A binder at this site on the putative ring-cleaving dioxygenase MhqA has to cover aromatic and aliphatic side chains on a short stretch of sheet while accommodating the acidic and basic groups on the loops and helices around it. Burying the former is generally favorable, but burying the latter is costly unless each finds a polar partner. The binder here is a nanobody, and all structures and binding effects described are computed predictions, not measurements.

Target sequence: MNDLANHPVKLGGVHHAAYRCRDAKETVEWYQRVLGMDYTSAFSEDHVPSTGEYDPYMHVFLDAGNGNILAFFELPNQKDMGRDENTPKWVQHLAFRVASEEELLAAKEHVEGLGIDVLGPTHHGIFKSIYFFDPNGHRVELAADIGTDEQYAELKRVAMPMLDEWSETKKAPRHADWLHEIARKEHNL

Starting nanobody: QVQLQESGGGLVQAGGSLRLSCAASEHSVIFPVVGWFRQAPGKEREFVAAIYLSVNRTYYADSVKGRFTISRDNAKRTQYLQMSSLKPEDTAVYYCAASEVLYDVDKLSEADYWGQGTQVTVSS

Here is the predicted structure of the unmutated complex.
Amino acid sequence: MNDLANHPVKLGGVHHAAYRCRDAKETVEWYQRVLGMDYTSAFSEDHVPSTGEYDPYMHVFLDAGNGNILAFFELPNQKDMGRDENTPKWVQHLAFRVASEEELLAAKEHVEGLGIDVLGPTHHGIFKSIYFFDPNGHRVELAADIGTDEQYAELKRVAMPMLDEWSETKKAPRHADWLHEIARKEHNL
Amino acid sequence: QVQLQESGGGLVQAGGSLRLSCAASEHSVIFPVVGWFRQAPGKEREFVAAIYLSVNRTYYADSVKGRFTISRDNAKRTQYLQMSSLKPEDTAVYYCAASEVLYDVDKLSEADYWGQGTQVTVSS
């Protein structure tokens, strides 16, 4: 029986998430300009320690708010960036929280004003989102929570039944259908 | 389903100008890159111009640099190709393209969305 309160691994949060970029300077400047992230540090080496091969990298770090860090590697001697062609284009993305719907709409106006194609706002039942691409082809989401405490508590209560039934059937469980009804009813923004 | 539709083609004298437009039928997907290709009779389709929207960066085929300008009106989801100093060699069917995938310029021919094409004929 697992007791998470007594688990020997004690996490303090997400230190960083790291992705590849096509150009480190372009990426840093883009996130500074578009999302207001503070560029905080960089590390670089010319040689792979385990093999000694010349394979330089630049590793840059950006403050994404509330102690969260977004990081990138540029790898100029590696093959060009690709994507997982076995995964639909809408699946893999980075999502950042914004404080309100009003801030989400203000962010949309700002990003579109920079010439960037933006999809949304999209209603997800308990949050709303906008989506766009960074210069590396990473899908970026901004999300504003709109759900009530009761809605989040119900999602928590049914989360394991949802997972158990999915694992057995690979068909959509119906324990949270009310969420989809809310999203459908809010189709115009 | 998103569909692209070109307009603005026609007959023009050498040295003249023409502006092509390409509109998307709806806003259900995001395009990180949009562009223009052309195909002359008996030749393969060739790249003309592209704009990478996240960075507002443009690329042009060498044969059109300095004469053609690509632009985008995101509110209308419309890209434009302004063609100036037209030559008979520019005679072709012009296709607009858009991709949900961020392809490099040399692979943009693999884009997911294409228009039907619009004829441009440059007389001498």
């Amino acid at each position: 029986m697992n007791d998470l309160a007594n688990h020997p691994v004690k996490l303090g949060g997400v230190h960083h998430a790291a992705y590849r970029c096509r150009d480190a300077k372009e990426t840093v400047e883009w996130y500074q300009r578009v999302l207001g992230m503070d560029y905080t540090s960089a590390f670089s080496e010319d040689h792979v320690p385990s093999t000694g091969e010349y394979d330089p990298y630049m590793h840059v770090f950006l403050d994404a708010g509330n102690g969260n860090i977004l990081a990138f590697f540029e790898l100029p001697n590696q093959k060009d960036m690709g994507r997982d062609e076995n995964t639909p284009k809408w699946v893999q993305h980075l999502a950042f929280r914004v404080a309100s719907e009003e801030e989400l709409l203000a962010a949309k106006e700002h990003v579109e004003g920079l010439g960037i194609d933006v999809l949304g706002p999209t209603h997800h039942g308990i949050f709303k989102s906008i989506y766009f691409f960074d210069p590396n082809g990473h899908r970026v989401e901004l999300a504003a929570d709109i759900g009530t405490d009761e809605q989040y508590a119900e999602l928590k209560r049914v989360a394991m039944p949802m997972l158990d039934e999915w694992s057995e059937t690979k068909k959509a469980p119906r324990h949270a259908d009310w969420l989809h009804e809310i999203a459908r009813k809010e189709h115009n923004l | 389903q998103v569909q692209l539709q070109e307009s603005g083609g026609g007959l023009v004298q050498a040295g003249g100008s023409l502006r092509l437009s390409c509109a998307a039928s709806e806003h259900s997907v995001i395009f990180p890159v949009v562009g223009w290709f052309r195909q002359a009779p008996g030749k393969e389709r060739e790249f003309v111009a592209a704009i990478y929207l996240s960075v507002n960066r443009t690329y042009y085929a060498d044969s059109v640099k300095g004469r053609f300008t690509i632009s985008r009106d995101n509110a209308k989801r419309t890209q434009y190709l302004q063609m100036s100093s037209l030559k008979p060699e520019d005679t072709a069917v012009y296709y607009c393209a858009a991709s949900e995938v961020l392809y490099d310029v040399d692979k943009l021919s693999e884009a997911d969305y294409w228009g039907q094409g619009t004829q441009v004929t440059v007389s001498s």

Numbering runs sequentially along each chain and follows no antibody scheme. All edits are in the binder, and each variant is compared with the current lead, initially the starting nanobody.

At the outset, the binder's CDR1 lies against the target's Asp117, Leu119 and Tyr131 to Phe133. CDR2 meets target Glu26, Trp30 and Phe133 to Pro135, while CDR3 reaches target residues including Arg22, Arg83 and Lys89.

## Variant 1: CDR1 and CDR3

I30E+L102V greatly reduces predicted binding and is dropped. In the lead, binder Ile30 rests against target Asp117, Leu119, Tyr131, Phe132 and Phe133. Binder Leu102 touches target Asn136 and Gly137 and hydrogen-bonds through its backbone to target Arg22. The variant has no reliable modelled pose. A carboxylate on a largely nonpolar patch beside an aspartate is a plausible cause, though the shorter side chain at 102 may contribute.

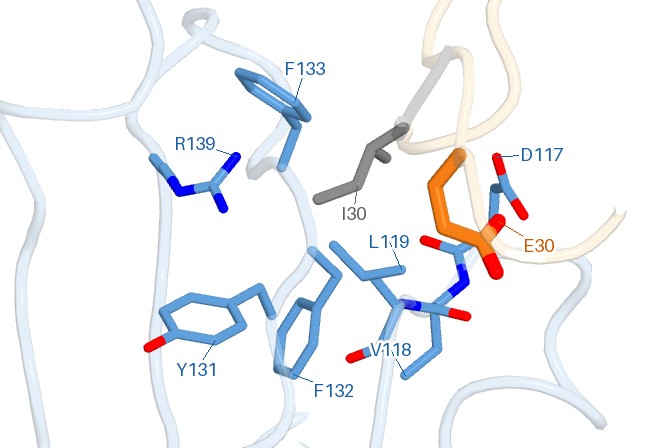
I30E, laid onto the earlier design's pose, near target Asp117, Leu119 and Phe133, with the old side chain gray, the new one orange and target residues blue. Throughout, dashed lines are the polar contacts of just the one model drawn; the description keeps to bonds found in a majority of the models.

## Variant 2: CDR1 and CDR2

With I30L+S54I, predicted binding falls sharply, and the lead stands. Binder Ser54 normally hydrogen-bonds through its backbone to target Trp30 and also bonds to the backbone of target Phe133 and Asp134. Isoleucine removes its hydroxyl and adds bulk, while leucine at 30 keeps the hydrophobicity but shifts the branch point. Either could spoil the fit, and the model finds no dependable pose to distinguish them.

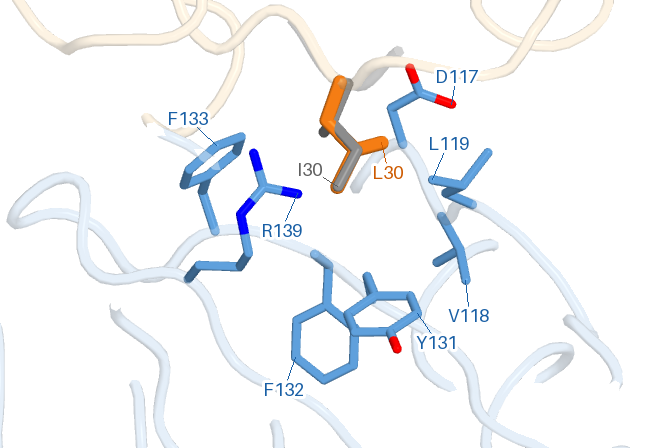
I30L beside target Asp117, Leu119, Tyr131 and Phe133.

## Variant 3: CDR1 and CDR2

S28T+Y52E improves predicted binding and becomes the current lead. Binder residue 28 only grazes target Leu119, before and after. Binder Tyr52 had no stable contact, whereas Glu52 forms a salt bridge with target Arg22. Binder Asp104 gives up its own bridge to that arginine and its unfavorable proximity to target Asp80. Framework Asn74 trades a hydrogen bond to the target backbone at Gly115 for bonds at Glu112 and Ile116. The new charge pair is the likelier source of the gain, although this variant does not isolate it.

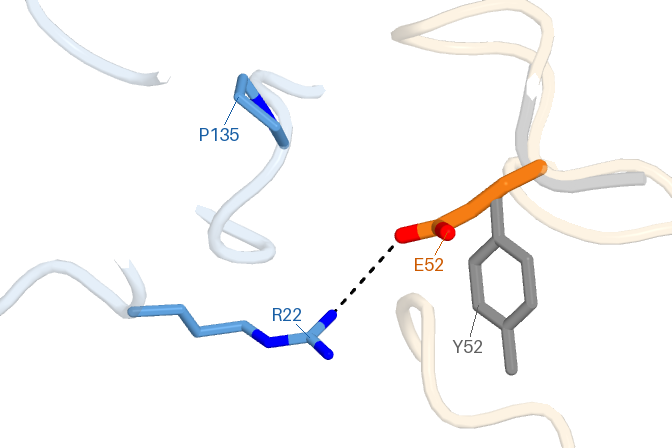
Y52E with target Arg22 and Pro135.

## Variant 4: CDR1 and CDR2

Predicted binding is much reduced by T28Y+S54V, so neither edit is kept. A large ring replaces binder Thr28 at the edge of target Leu119, and valine removes the Ser54 hydroxyl next to the target's Phe133 backbone. No pose is modelled with confidence. This second branched, nonpolar replacement suggests that position 54 needs to be small and polar, but both came with another edit.

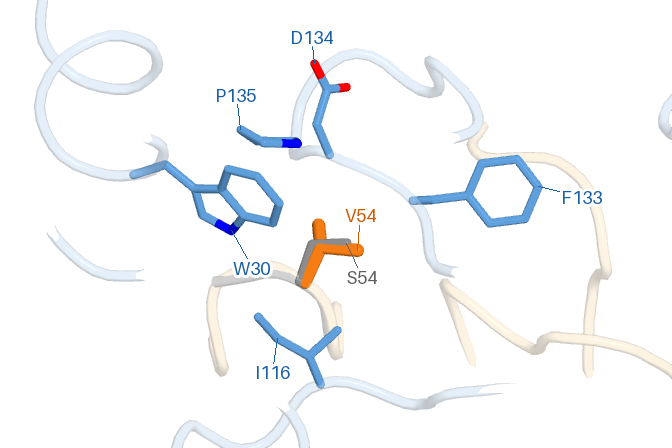
S54V among target Trp30, Phe133, Asp134 and Pro135.

## Variant 5: CDR1

P32I on its own improves predicted binding and is carried forward. Both proline and isoleucine at binder position 32 lie against target Phe133. Isoleucine may cover the ring better or let the loop settle differently. Binder His27 also regains a hydrogen bond to target Asp117, and binder Val101 regains contact with target Arg83, both of which the starting design had.

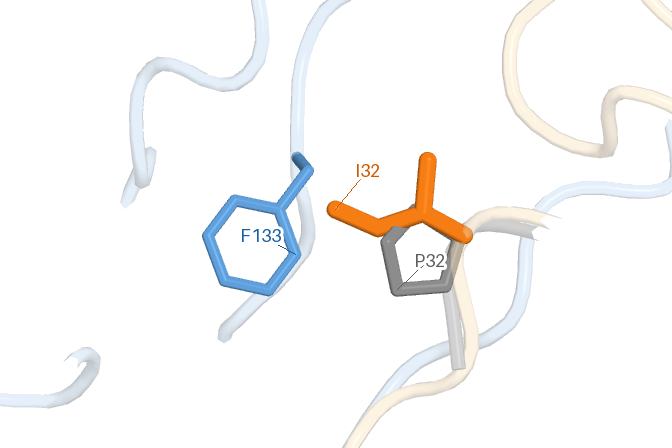
P32I next to target Phe133.

## Variant 6: CDR2

V55P brings a large reduction in predicted binding and is discarded. Binder Val55 sits against target Glu26 and Pro135, and with proline there the complex has no trustworthy pose. Proline removes a backbone NH and restricts the chain's angles, so it may distort the turn that presents the neighboring Ser54.

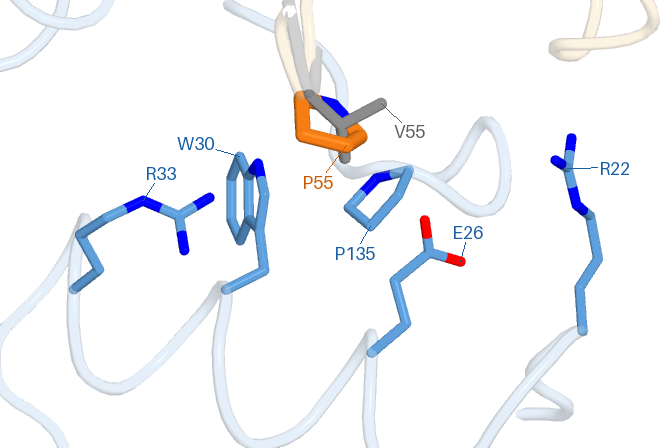
V55P with target Glu26, Trp30 and Pro135 nearby.

## Variant 7: CDR2 and CDR3

For L53F+N56R+L102I, predicted binding is far lower, and the lead is retained. Binder Phe53 presses on target Asp117, which leucine only brushed. Binder Arg56 hydrogen-bonds to the backbone of target Leu114, which asparagine hardly reached. Binder Ile102 contacts target Pro135 to Gly137, where Leu102 has no persistent contact in this lead.

Against these additions, framework Arg72 loses a salt bridge to target Asp117. The phenyl ring may crowd that carboxylate, but the three edits cannot be separated.

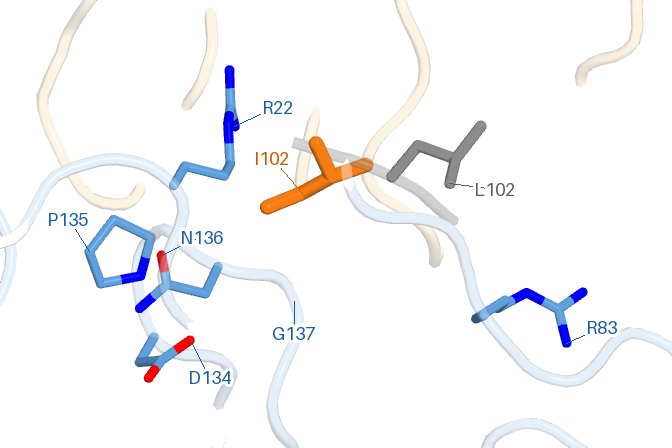
L102I near target Pro135, Asn136 and Gly137.

## Variant 8: CDR3

Y103I leaves predicted binding essentially unchanged and is not adopted. Neither side chain at binder position 103 makes lasting contact with the target, so the ring appears dispensable. The hydrogen bond from binder His27 to target Asp117 disappears without an evident cost.

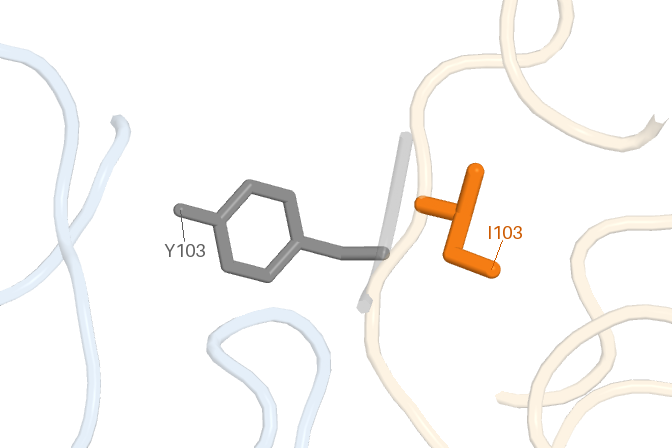
Y103I, with the old binder laid onto the new pose and no target residue close enough to draw.

## Variant 9: CDR3

L108F+S109G gives improved predicted binding, and the pair joins the lead. Neither binder position has a stable target contact before or after. Elsewhere, binder Ser54 recovers hydrogen bonds to the backbone of target Phe133 and Asp134. A change in how CDR3 folds against the nanobody could be responsible, but direct contacts do not explain the gain.

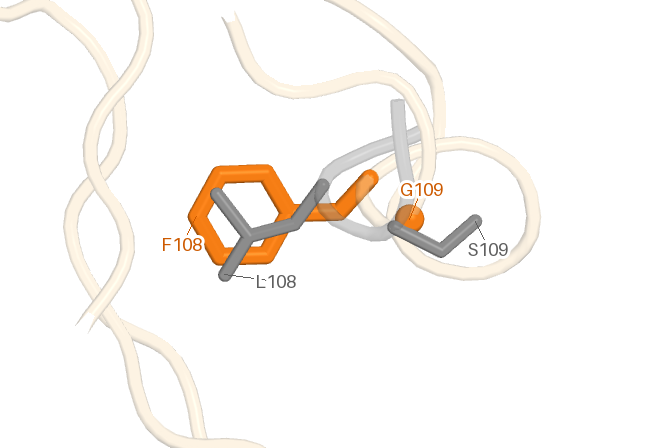
L108F+S109G, with no target residue close enough to draw.

## Variant 10: CDR1 and CDR2

I30P+L53I reduces predicted binding markedly and is set aside. Binder Pro30 keeps target Leu119 and Phe133 but lets go of Asp117, Tyr131 and Phe132. Binder Ile53 leans on target Ile116 and Asp117, which leucine only skimmed.

The surrounding contacts shift too. Binder Ile32 reaches target Gly137 and binder Glu100 reaches target Phe133, while binder His27 leaves target Leu119 and framework Asn74 loses both bonds to the target backbone. Poorer coverage of the hydrophobic patch is a reasonable explanation, though position 53 may share the cost.

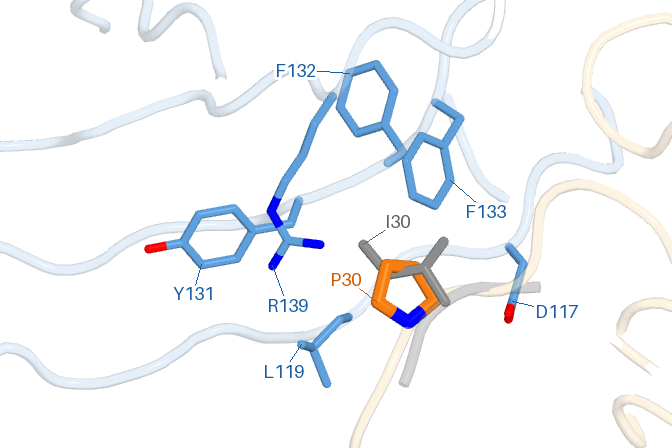
I30P against target Leu119, Tyr131, Phe132 and Phe133.

## Variant 11: CDR2

Under E52N+N56G, predicted binding drops steeply, and the lead stays. Neutral Asn52 loses the binder's salt bridge to target Arg22 and merely brushes target Pro135. Binder Gly56 gives up a marginal contact with target Leu114. Framework Asn74 again loses its bonds to the target backbone. New contacts from binder Arg77 to target Glu112 and Val118, and from binder Ile30 to Val118, evidently do not compensate. The missing charge at 52 is the more obvious suspect.

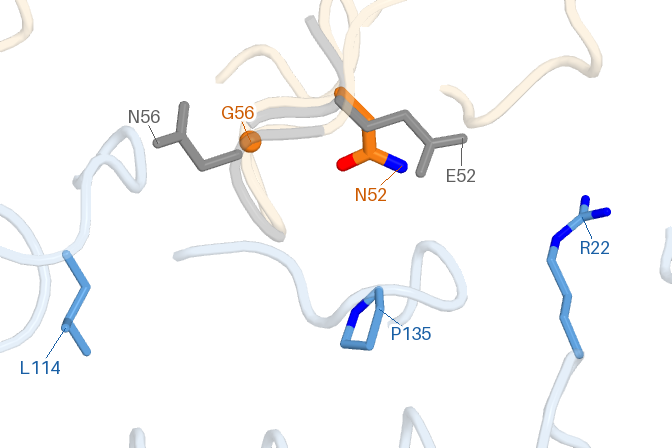
E52N+N56G with target Arg22, Leu114 and Pro135.

## Variant 12: CDR2 and CDR3

Predicted binding is about the same with N56G+V101T+K107E, which is not taken forward. Binder Thr101 exchanges valine's packing on target Arg83 and Lys89 for a hydrogen bond to Lys89, possibly an even trade. Binder residues 56 and 107 have no sustained target contact in this variant. Since Gly56 is tolerated here, E52N looks more responsible for the preceding loss.

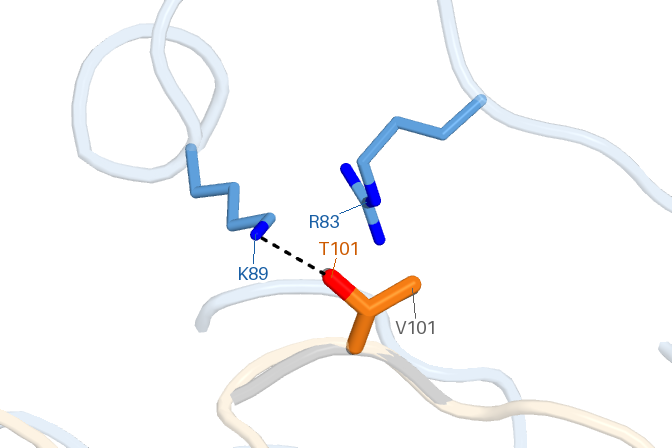
V101T beside target Arg83 and Lys89.

## Variant 13: CDR2

E52Y, a return to the starting residue, reduces predicted binding, so Glu52 remains. Tyrosine forfeits the salt bridge to target Arg22 and finds no stable replacement, and binder Ser54 loses its packing on target Pro135. An unfavorable approach of binder Arg57 to target Arg22 also disappears, but that relief is apparently insufficient. This single edit isolates the value of glutamate over tyrosine at 52.

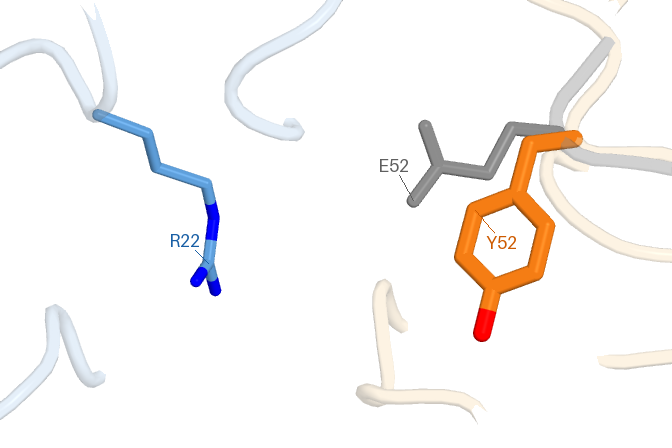
E52Y near target Arg22.

## Variant 14: CDR3

V101T+K107E makes no appreciable difference to predicted binding, and the lead holds. Binder Thr101 hydrogen-bonds to target Lys89 and this time keeps valine's contact with target Arg83. The charge reversal at binder position 107 still has no target partner. The similar outcome with and without N56G suggests that glycine at 56 is roughly neutral.

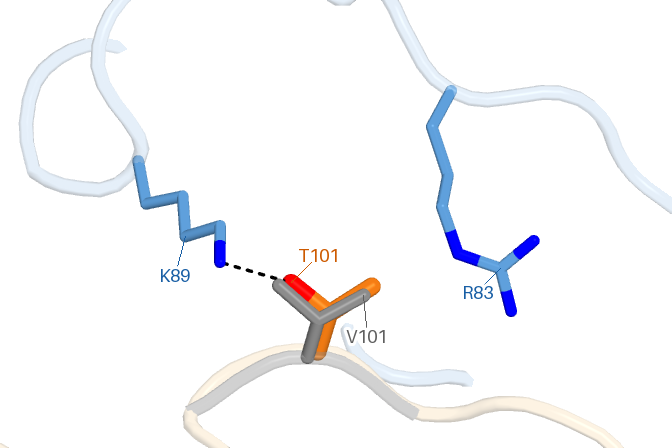
V101T with target Arg83 and Lys89.

## Variant 15: CDR3

With E110L, predicted binding is effectively unchanged, and the edit is left out. Binder position 110 has no consistent target contact as either glutamate or leucine, so the added hydrophobic surface probably has nothing on the target to bury against.

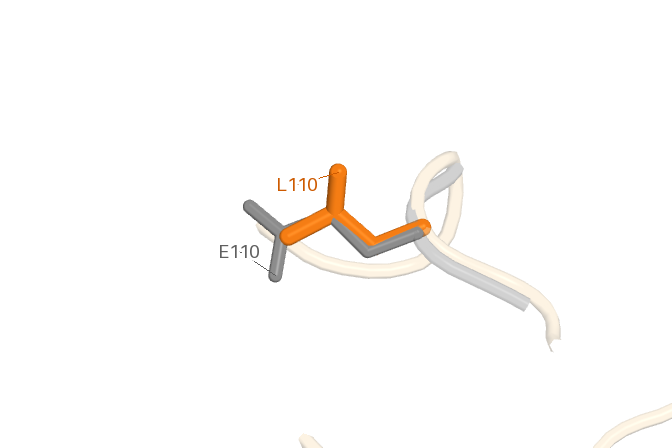
E110L, with no target residue near enough to be drawn.

## Variant 16: CDR1 and CDR3

I30Y+L102E lowers predicted binding substantially and is not kept. Tyrosine may be too large for the space binder Ile30 fills among target Leu119 and Tyr131 to Phe133. Binder Leu102 now lies against target Arg22, Asn136 and Gly137, and glutamate would give up that nonpolar contact, even though an arginine is nearby. The variant yields no credible pose, so neither explanation can be checked.

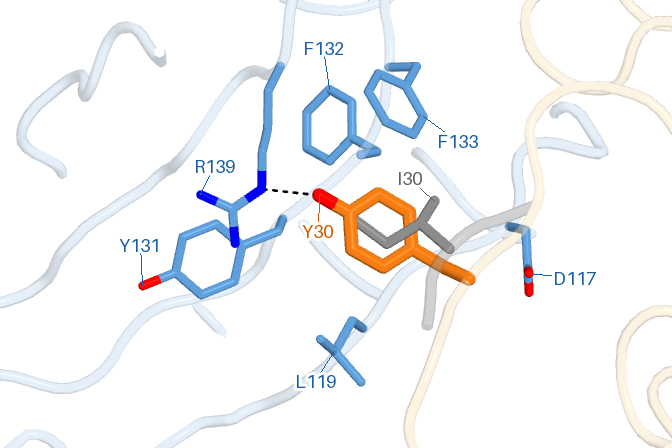
I30Y among target Asp117, Leu119, Tyr131 and Phe133.

## Variant 17: CDR1, CDR2 and CDR3

H27V+L53R+E100Y is predicted to bind far less well, and the lead is unaffected. Valine cannot reproduce binder His27's side-chain hydrogen bonds to target Asp117 and the Val118 backbone. Arginine at binder position 53 adds length and charge beside target Gly115 to Asp117, and tyrosine at 100 removes an acid lying against target Lys89. With three loops altered and no well-defined pose, the loss cannot be assigned.

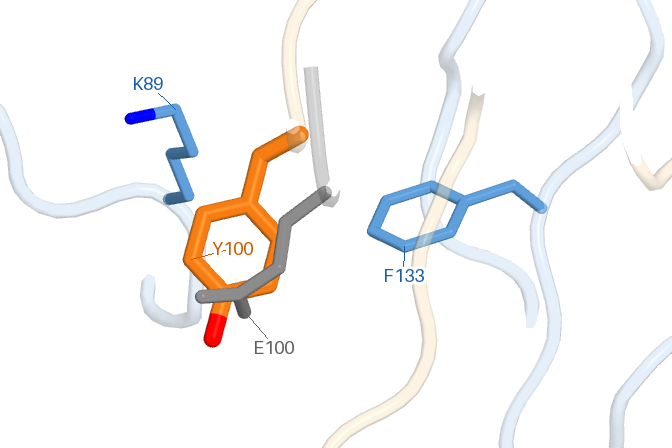
E100Y near target Lys89 and Phe133.

## Variant 18: CDR1, CDR2 and CDR3

V33Q+N56G+V101T improves predicted binding and takes over as the lead. Binder Thr101 again swaps packing on target Arg83 and Lys89 for a hydrogen bond to Lys89. Neither Gln33 nor Gly56 holds a contact with the target. N56G and V101T gave no gain alongside K107E, which points tentatively to an indirect effect of Gln33. That edit is never tested alone, however, and the contacts do not explain the improvement.

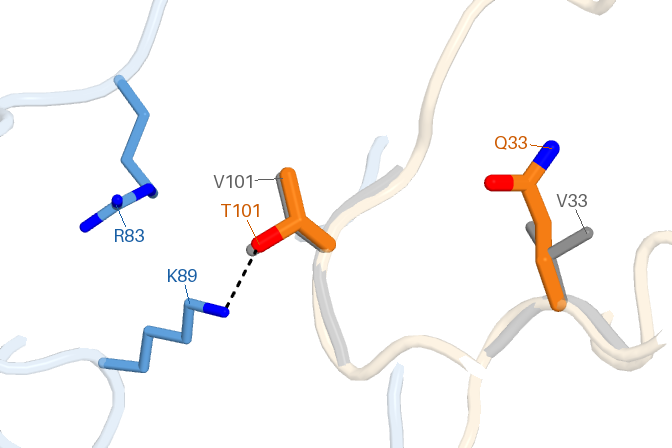
V101T+V33Q, with target Arg83 and Lys89 drawn.

## What the predictions favor

The best design overall carries S28T+P32I+V33Q+Y52E+N56G+V101T+L108F+S109G. Its predicted binding is greatly improved over the start, and its interface is modelled with confidence.

Final nanobody: QVQLQESGGGLVQAGGSLRLSCAASEHTVIFIQVGWFRQAPGKEREFVAAIELSVGRTYYADSVKGRFTISRDNAKRTQYLQMSSLKPEDTAVYYCAASETLYDVDKFGEADYWGQGTQVTVSS

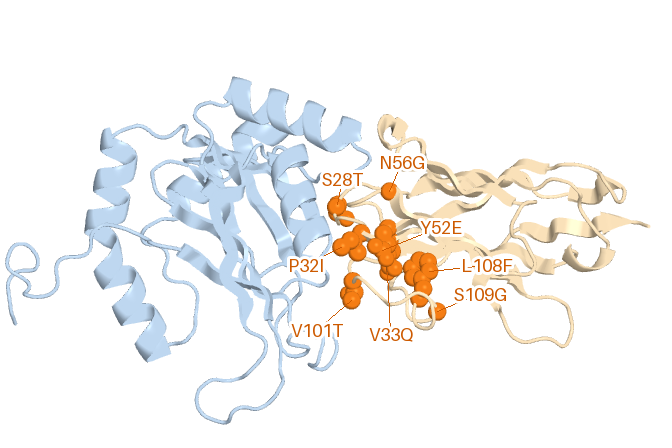
The whole final complex, with the target pale blue, the binder pale orange and side chains that differ from the start as orange spheres.

The predictions favor aliphatic cover for the target's Leu119 and Tyr131 to Phe133 patch, supplied by binder Ile30 and Ile32. Isoleucine outperforms proline at 32 in a single edit. Every variant replacing Ile30 fares much worse, although each carries a second edit. In CDR2, the models prefer small, polar Ser54 against the target's Phe133 and Asp134 backbone, followed by Val55 against target Pro135.

Around this core, the favored design pairs the target's charges. Binder Glu52 meets target Arg22, the best-supported of these pairs, and binder Arg57 meets target Glu26. Target Asp117 is held by binder His27, the Phe31 backbone and framework Arg72 and Arg77, while framework Asn74 bonds to the target backbone nearby. Target Lys89 is met by binder Glu100, Thr101 and Asp112. Binder Asp104 remains close to target Asp80, an unresolved like-charge pairing.

Binder positions 103, 107 and 110 appear tolerant of the changes tried, whereas edits at 33, 108 and 109 accompany predicted gains without direct contact. The predictions argue against proline at 55 and against losing the acid at 52. On evidence from combined edits only, they also discourage replacing Ile30, Leu53 or Leu102, or putting a branched hydrophobic side chain at 54.